A binder for this site on the IrrE N-terminal-like domain-containing protein from Bacillus faced a mixed chemical problem. The target's strands and adjoining loops presented hydrophobic side chains among lysines, a histidine and polar backbone groups. Burying nonpolar surface is generally favorable, but any polar group stripped of water along with it needs a new partner.

Target sequence: MYQLSLLEDRIKTIYTGIGIADPGTWDLELIADRLKIIVHYKNRSSVAVKLLGMACIILDSRLSKKKQWEDFSHELCHHINHVGVQYKLPPLFRELQENQANAFMYHFAVPSFMLKNIKLPATKRESISLISDLFQVTHPFAEKRLDMYFRKLFSFKYQSFMIQKNKEREKILYANN

Starting minibinder, 63 residues: MSEEEKEELKKWEKELIEEMKGKPKSASKARLREIQEKFVEAIDLDPAFIFEAQDLNDELFGN

Backbone model:
Amino acid sequence: MYQLSLLEDRIKTIYTGIGIADPGTWDLELIADRLKIIVHYKNRSSVAVKLLGMACIILDSRLSKKKQWEDFSHELCHHINHVGVQYKLPPLFRELQENQANAFMYHFAVPSFMLKNIKLPATKRESISLISDLFQVTHPFAEKRLDMYFRKLFSFKYQSFMIQKNKEREKILYANN
Amino acid sequence: MSEEEKEELKKWEKELIEEMKGKPKSASKARLREIQEKFVEAIDLDPAFIFEAQDLNDELFGN
């Protein structure tokens, strides 16, 4: 069974806290409204800022809607998980925050607790297309997210197999005594 | 952008800074959003302004 990490569980808590449990039931504006994030669209790189004590995200108006959703998911991490002003931090700490934001982005835009309940098609190509459509992310994004998901899923299946195999060995040994 | 336009932008940025320092105490959501949109417009015109705006926000609201 797929077990949620701390990150994945926190993201599930965020979504359930705003009343969203299924793909295709939201868009960027609904999410932002329920999280009390003000969104602005400008011809510039996306960025998270706080103004007048309110969290806002400036999204790059040059990007497709799918890329804007990916950017929103990245910048949201800075409001949820990061304290202080990033440009004032030591370079190594800024890099750590950006690595966290990238990991958050993939899991927030395509949440594991929703993904695990989706019946995926037989081929990788069809699965990428389905996830891209359901979660409104680009195909490269969906591919990366599915790679992350399957790597972890296969690891769990292997661990579960080895645990069960060891229990069967112990049961056999006990029965022979 | 002309030198005159740059000077008017800097003047506008100072006015926005003073408006935030005034901490609109009973402002409606609509008024606060309007002020925030002015900050975003200024940041769009002068990307470096984001640092000054964030520093002030942290000073006034972040502690």
């Amino acid at each position: 069974m797929y077990q949620l990490s701390l990150l994945e569980d926190r993201i599930k808590t965020i979504y359930t806290g705003i009343g969203i449990a299924d793909p295709g039931t939201w868009d960027l504006e609904l999410i932002a409204d329920r999280l009390k994030i003000i969104v602005h669209y400008k011809n510039r790189s996306s960025v998270a800022v706080k103004l007048l004590g309110m969290a806002c995200i400036i999204l790059d108006s040059r990007l497709s809607k799918k890329k804007q959703w990916e950017d929103f998911s990245h910048e949201l991490c800075h409001h949820i998980n990061h304290v202080g002003v990033q440009y004032k931090l030591p370079p190594l700490f800024r890099e750590l925050q950006e690595n966290q934001a990238n990991a958050f982005m993939y899991h927030f835009a395509v949440p594991s607790f929703m993904l695990k309940n989706i019946k995926l098609p037989a081929t990788k190509r069809e699965s990428i297309s389905l996830i891209s459509d359901l979660f409104q992310v680009t195909h490269p994004f969906a591919e990366k997210r599915l790679d992350m998901y399957f790597r972890k899923l296969f690891s769990f299946k292997y661990q579960s197999f080895m645990i069960q195999k060891n229990k069967e060995r112990e049961k056999i040994l006990y029965a022979n005594n | 952008m002309s030198e005159e336009e740059k000077e008017e932008l800097k003047k506008w940025e100072k006015e926005l800074i003073e408006e935030m320092k005034g901490k609109p105490k009973s402002a409606s959501k609509a008024r606060l959003r309007e002020i925030q949109e002015k900050f975003v417009e200024a940041i769009d015109l002068d990307p470096a302004f984001i640092f000054e705006a964030q520093d002030l926000n942290d000073e006034l609201f972040g502690n």

All structures here were computed, and each outcome reflects how a prediction model rated the interface, with nothing measured by experiment. The binder met the target mainly through its second and third helices. Each candidate was made from, and compared with, the best design so far, called the parent.

## Candidate 1: Q36L

In helix 2, the binder's Gln36 lay against the target's Ile38, Leu51, Met54 and Cys56, and hydrogen-bonded to His40 and the backbone of Leu51. With leucine in its place, the design was expected to be a far weaker binder and was set aside. The model found no reliable arrangement for the complex. Leucine might suit the nonpolar neighbors, but it probably left the target's polar groups without a partner.

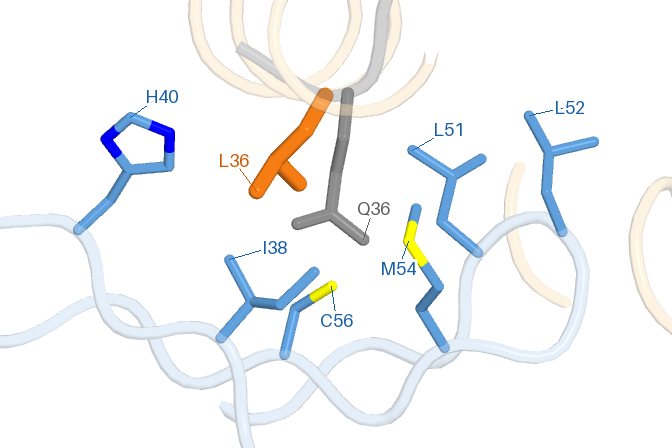
Q36L is shown with the old side chain in gray, the new one in orange, and target residues including Ile38, His40, Leu51 and Met54 in blue. These views use one predicted model apiece and draw its polar contacts as dashes; the discussion ignores those that don't recur across predictions.

## Candidate 2: N57D

The binder's Asn57, in helix 3, touched the target's Lys50 and Leu51 and hydrogen-bonded to the backbone of Leu52 and Gly53. Changing it to aspartate left the design about as likely to bind, by the model, and the parent was retained. Aspartate made the same contacts, which suggested that a similarly shaped side chain could accept these backbone hydrogen bonds with or without a charge.

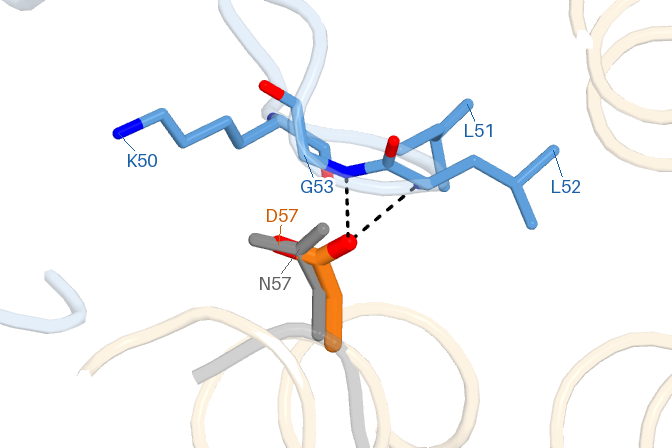
N57D is shown beside target residues Lys50, Leu51, Leu52 and Gly53.

## Candidate 3: N57Y

The same asparagine, lying along the target from Lys50 to Gly53, was next changed to tyrosine. This candidate was a much poorer predicted binder and was dropped. It could not be placed with confidence, perhaps because the large ring could not sit where the short amide had met the backbone.

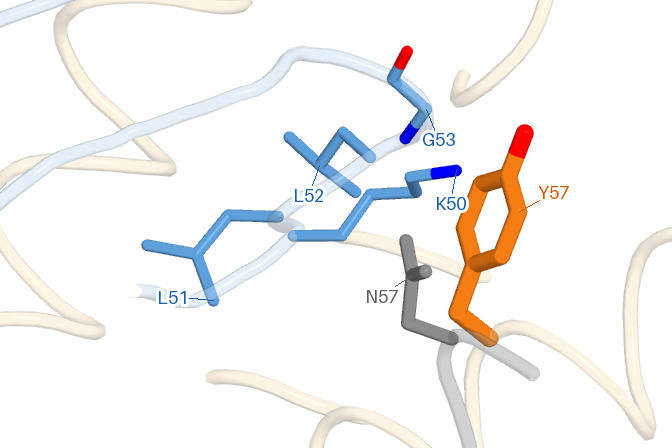
N57Y is shown with the target segment from Lys50 to Gly53.

## Candidate 4: E37D

Glu37, in the binder's helix 2, rested against the target's His40 and was shortened to aspartate. The result was expected to be a stronger binder and became the parent. Asp37 kept the negative charge but only grazed His40, so the contacts did not explain the gain.

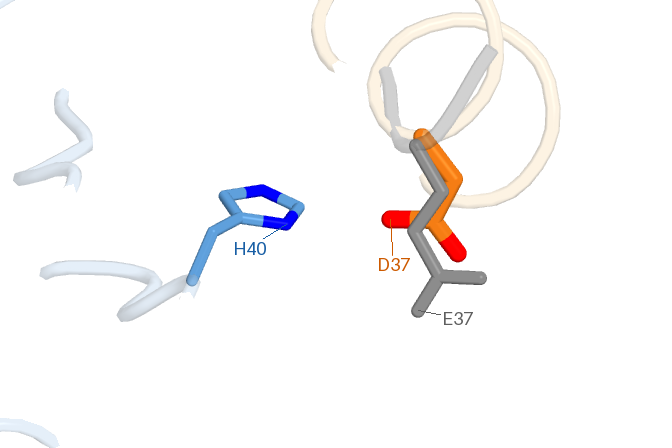
E37D is shown next to the target's His40.

## Candidate 5: R33K + V40I

Two mutations in helix 2 replaced the binder's Arg33, which touched the target's Ile38, and its Val40, which sat against the target's His40, Lys42 and Ile58. By the model, the pair made binding far less likely, and neither was kept. No dependable complex emerged. Isoleucine may have crowded a snug site, or lysine may have served less well than arginine, but the two effects were not separated.

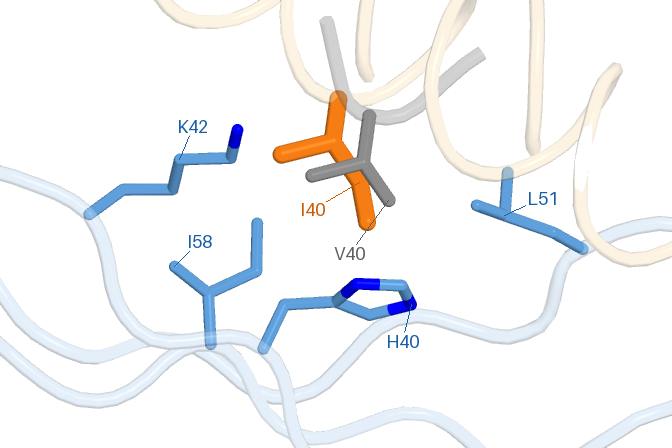
V40I is shown among target residues His40, Lys42, Leu51 and Ile58.

## Candidate 6: D55I

Asp55, in the binder's helix 3, formed a hydrogen bond to the target's Tyr87 and a salt bridge with its Lys88. Isoleucine here gave a far poorer predicted binder, so the parent stood. The model was unsure where this candidate would sit. A hydrocarbon side chain can make neither polar interaction, which was the likely cause.

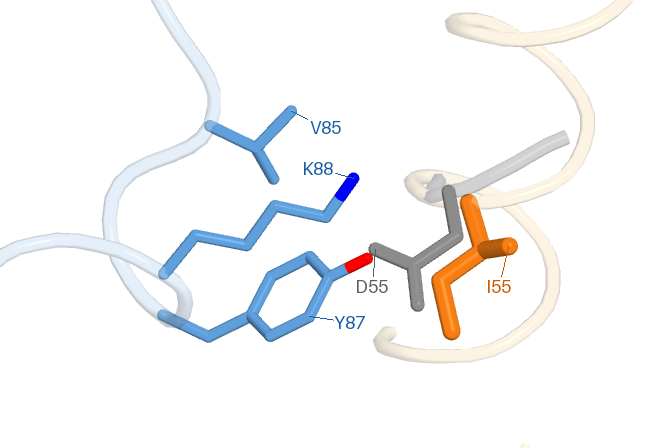
D55I is shown with target residues Val85, Tyr87 and Lys88.

## Candidate 7: Q36W

Tryptophan replaced the binder's Gln36, which in this parent hydrogen-bonded to the target's His40 and the backbone of Leu51 and Met54 while contacting Leu51, Met54 and Cys56. A much weaker binder was expected, and glutamine stayed. With no trustworthy structure to inspect, a reasonable inference was that the bulky indole could neither fit the space nor reproduce the amide's bonds.

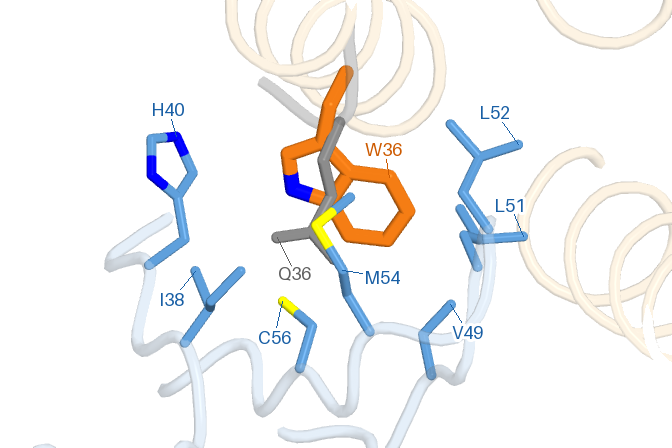
Q36W is shown amid target residues including His40, Leu51, Met54 and Cys56.

## Candidate 8: F51W

The binder's Phe51, in helix 3, leaned on the target's Tyr87. When it was enlarged to tryptophan, the design became much less likely to bind, by the model, and was discarded. Its position on the target was uncertain. Aromatic character alone was apparently insufficient, and the size or shape of the ring probably mattered.

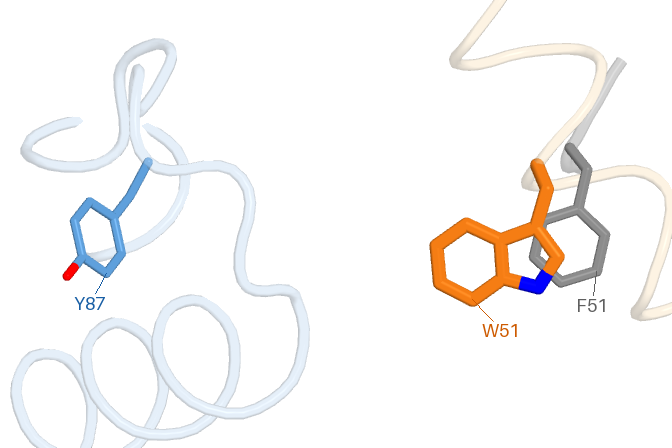
F51W is shown beside the target's Tyr87.

## Candidate 9: D44Q

Asp44, in the binder's helix 2, lay against the target's Lys42 and was changed to glutamine. The candidate was neither a better nor a poorer predicted binder, and the parent remained. Gln44 still touched Lys42, and the binder's Ile43 gained a contact with the target's Arg44. The negative charge therefore seemed dispensable, despite the lysine nearby.

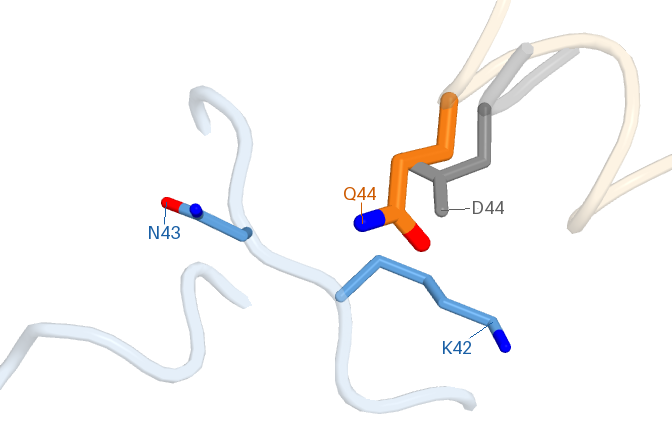
D44Q is shown with target residues Lys42 and Asn43.

## Candidate 10: F61Y

In helix 3, the binder's Phe61 covered the target's loop residues Leu52 and Gly53. Tyrosine at this position made the design more likely to bind, by the model, and was carried forward. Its ring covered the same residues, and no new hydrogen bond to the target accounted for the gain. The hydroxyl may simply have suited a partly exposed position.

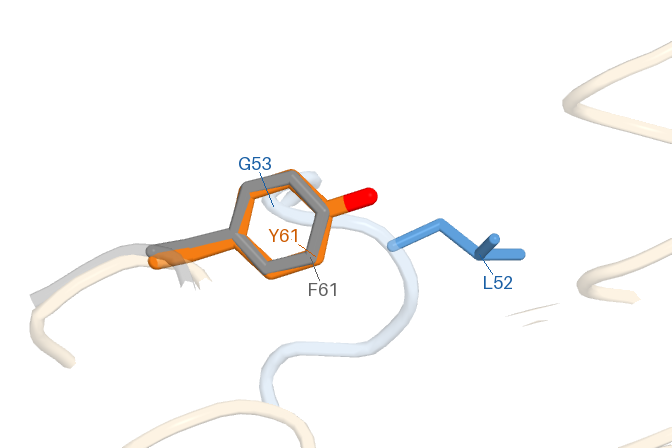
F61Y is shown against the target's Leu52 and Gly53.

## Candidate 11: Q36H

Histidine was substituted for the binder's Gln36, still bonded to the target's His40 and the backbone of Leu51 and Met54. The outcome was a far poorer predicted binder, which was not kept. The model could not settle on a binding mode. Histidine can donate and accept hydrogen bonds, so this result, alongside those for leucine and tryptophan, suggested a need for glutamine's particular reach and geometry.

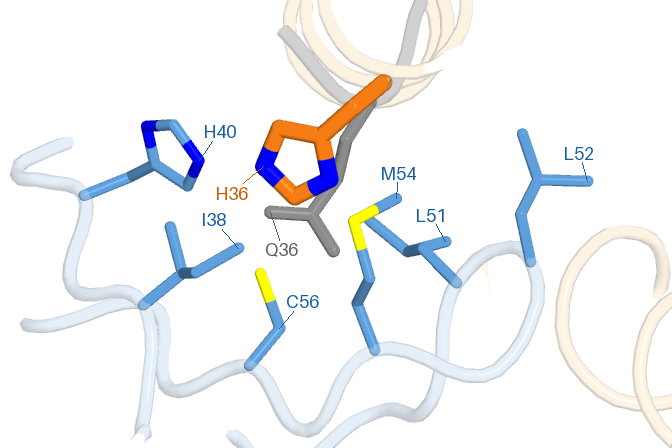
Q36H is shown with target residues including Ile38, His40, Leu51 and Met54.

## Candidate 12: D44A

The binder's Asp44, resting on the target's Lys42, was cut back to alanine. This design was expected to be a stronger binder and took over as the parent. Ala44 still touched Lys42, while the binder's Gln36 and Ile43 gained contacts with the target's Ile38 and Arg44, respectively. The target's Met54 lost its contact with the binder's Leu32 and its backbone hydrogen bond with Gln36, and the binder's Asp58 drew away from the target's Val85.

Glutamine at position 44 had also removed the charge and brought Ile43 to Arg44, without benefit. Alanine's small size or strong preference for helices was thus a more plausible explanation.

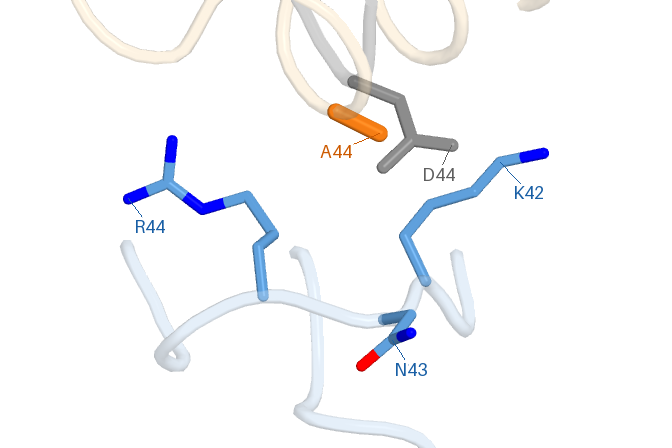
D44A is shown near target residues Lys42, Asn43 and Arg44.

## Candidate 13: K23V + L32K

Valine replaced Lys23, a binder loop residue with no consistent target contact, and lysine replaced Leu32, which from helix 2 only brushed the target's Leu52 and Met54. Together they produced a better predicted binder, and both entered the parent. Lys32 settled against Leu52 and Met54, and Val23 lightly touched Leu52 as the binder's Pro24 left it. The binder's Gln36 regained its hydrogen bond to the Met54 backbone and lost contact with the target's Ile38.

Lysine's methylene chain can cover nonpolar surface while its charge stays in water. That may have helped here, although neither mutation was tested alone.

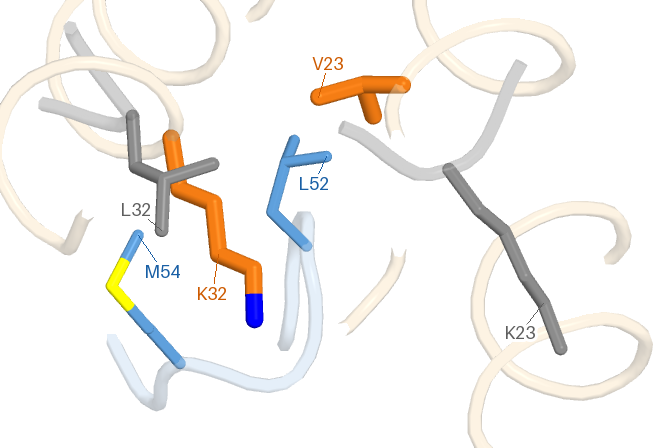
K23V + L32K is shown with the target's Leu52 and Met54.

## Candidate 14: A44W + N57Q

The binder's Ala44, touching the target's Lys42, became tryptophan, and its Asn57, now hydrogen-bonded to the target backbone at Lys50, Leu52 and Gly53, became glutamine. The model judged this candidate less likely to bind, so the parent was unchanged. Trp44 contacted the target's Lys42 and Arg44 and bonded to the backbone of Asn43, while the binder's Ile43 lost its contact with Arg44. Gln57 kept the bonds to Leu52 and Gly53 but not the one to Lys50. Either mutation could have been responsible, and the added contacts did not make the design better.

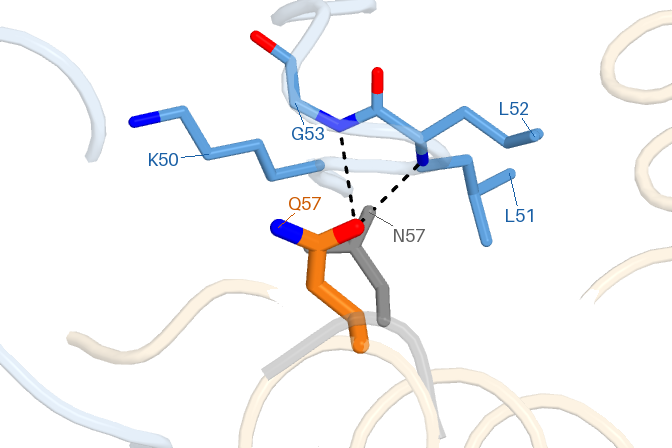
N57Q is shown alongside target residues Lys50, Leu51, Leu52 and Gly53.

## Candidate 15: D58F + Y61R

In the binder's helix 3, phenylalanine replaced Asp58, which just reached the target's Val85, and arginine replaced Tyr61, which covered the target's Leu52 and Gly53. The design was expected to be a far weaker binder and was rejected.

The binder shifted on the target. Arg61 now contacted the target's His78, His82 and Val83 and bonded to the backbone of Ala48 and Gly84, while Phe58 only skimmed Lys50, Leu51 and Val85. Some contacts formed elsewhere, but the binder's Met20 left the target's Leu52, and Gln36 lost its bond to the Leu51 backbone and its packing against Met54. Disruption of the original fit probably outweighed the new contacts, though neither mutation could be singled out.

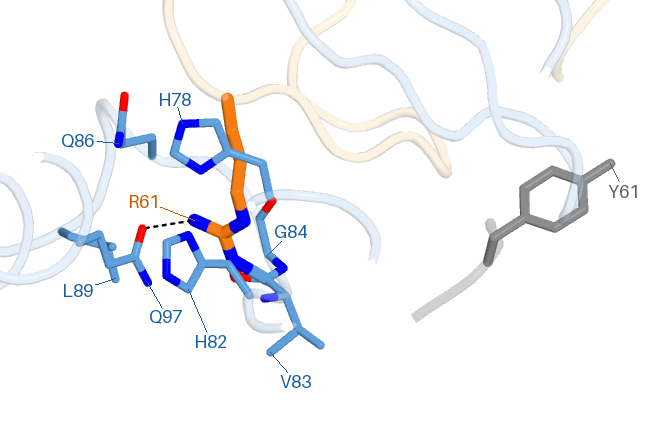
Y61R is shown with the old binder superimposed on the new pose, near target residues including His78, His82, Val83 and Gly84.

## Candidate 16: Y61T

The binder's Tyr61, lying over the target's Leu52 and Gly53, was changed to threonine. A poorer predicted binder resulted, and tyrosine was retained. Thr61 made no lasting contact with the target. The binder's Asn57 also lost its contact with the target's Lys50 and its bond to Gly53, and Gln36 lost its bond to the target's His40, although the binder's Met20 reached Leu51. The ring may therefore have steadied the surrounding hydrogen bonds as well as covering the loop.

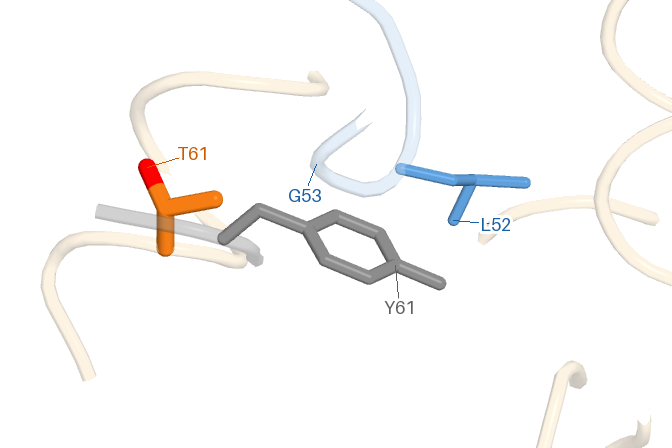
Y61T is shown beside the target's Leu52 and Gly53.

## Candidate 17: Y61V

Valine took the place of the same tyrosine over the target's Leu52 and Gly53. By the model, this design was less likely to bind, and it was not adopted. Val61 had no persistent target contact, and the binder's Gln36 and Asn57 suffered the same losses as with threonine, though its Asp37 gained a hydrogen bond to the target's His40. Since polar and nonpolar side chains of similar shape behaved alike, short reach or the poor helix propensity of beta-branched residues was a likelier cause than polarity.

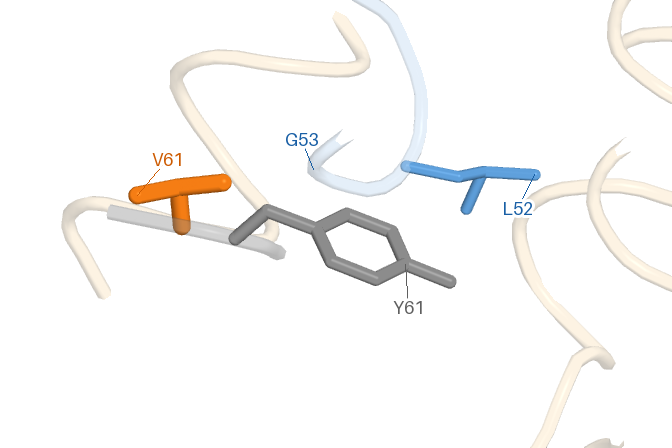
Y61V is shown next to the target's Leu52 and Gly53.

## The best design and what the site favored

The best design was candidate 13, which carried K23V + L32K + E37D + D44A + F61Y. It was expected to be a far stronger binder than the starting design, and its interface was predicted with confidence.

Final sequence: MSEEEKEELKKWEKELIEEMKGVPKSASKARKREIQDKFVEAIALDPAFIFEAQDLNDELYGN

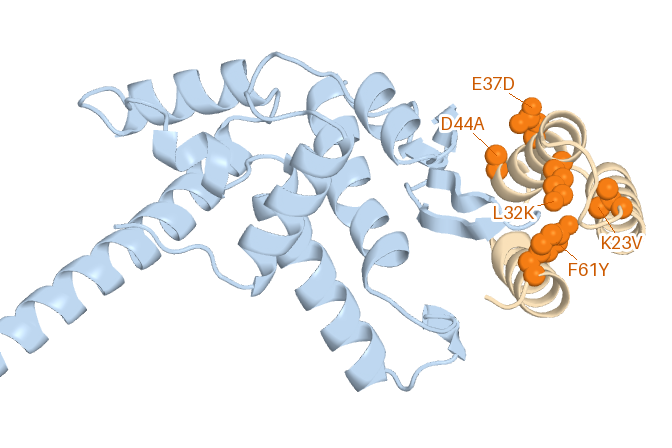
The final complex is shown with the target in pale blue, the binder in pale orange, and side chains that differ from the start as orange spheres.

The predictions favored a binder that covered the target's nonpolar strand and loop residues while pairing with the backbone beside them. Glutamine at binder position 36 and a short hydrogen-bond acceptor at 57, asparagine or aspartate, supplied that pairing. Around them, the binder's Met20, Lys32, Ile35 and Phe39 covered the target's Leu51 and Leu52 region, and its Ile50 and Gln54 met the target's Val49, although of these only position 32 was varied. Position 61 did best with an aromatic ring, tyrosine ahead of phenylalanine. At the target's Tyr87 and Lys88, the model favored keeping the binder's Phe51 and Asp55. Near the target's His40 and Lys42, where the binder's Val40 packed and Glu41 formed a salt bridge, it preferred the shorter Asp37 and Ala44.

The predictions argued against leucine, histidine or tryptophan at 36, a bulky ring at 57, a larger ring at 51, isoleucine in place of the acid at 55, and small branched residues at 61. They also disfavored R33K + V40I, A44W + N57Q and D58F + Y61R, each only as a pair. Overall, they favored side chains whose length and hydrogen-bonding groups matched the site over those that merely added bulk or hydrophobicity.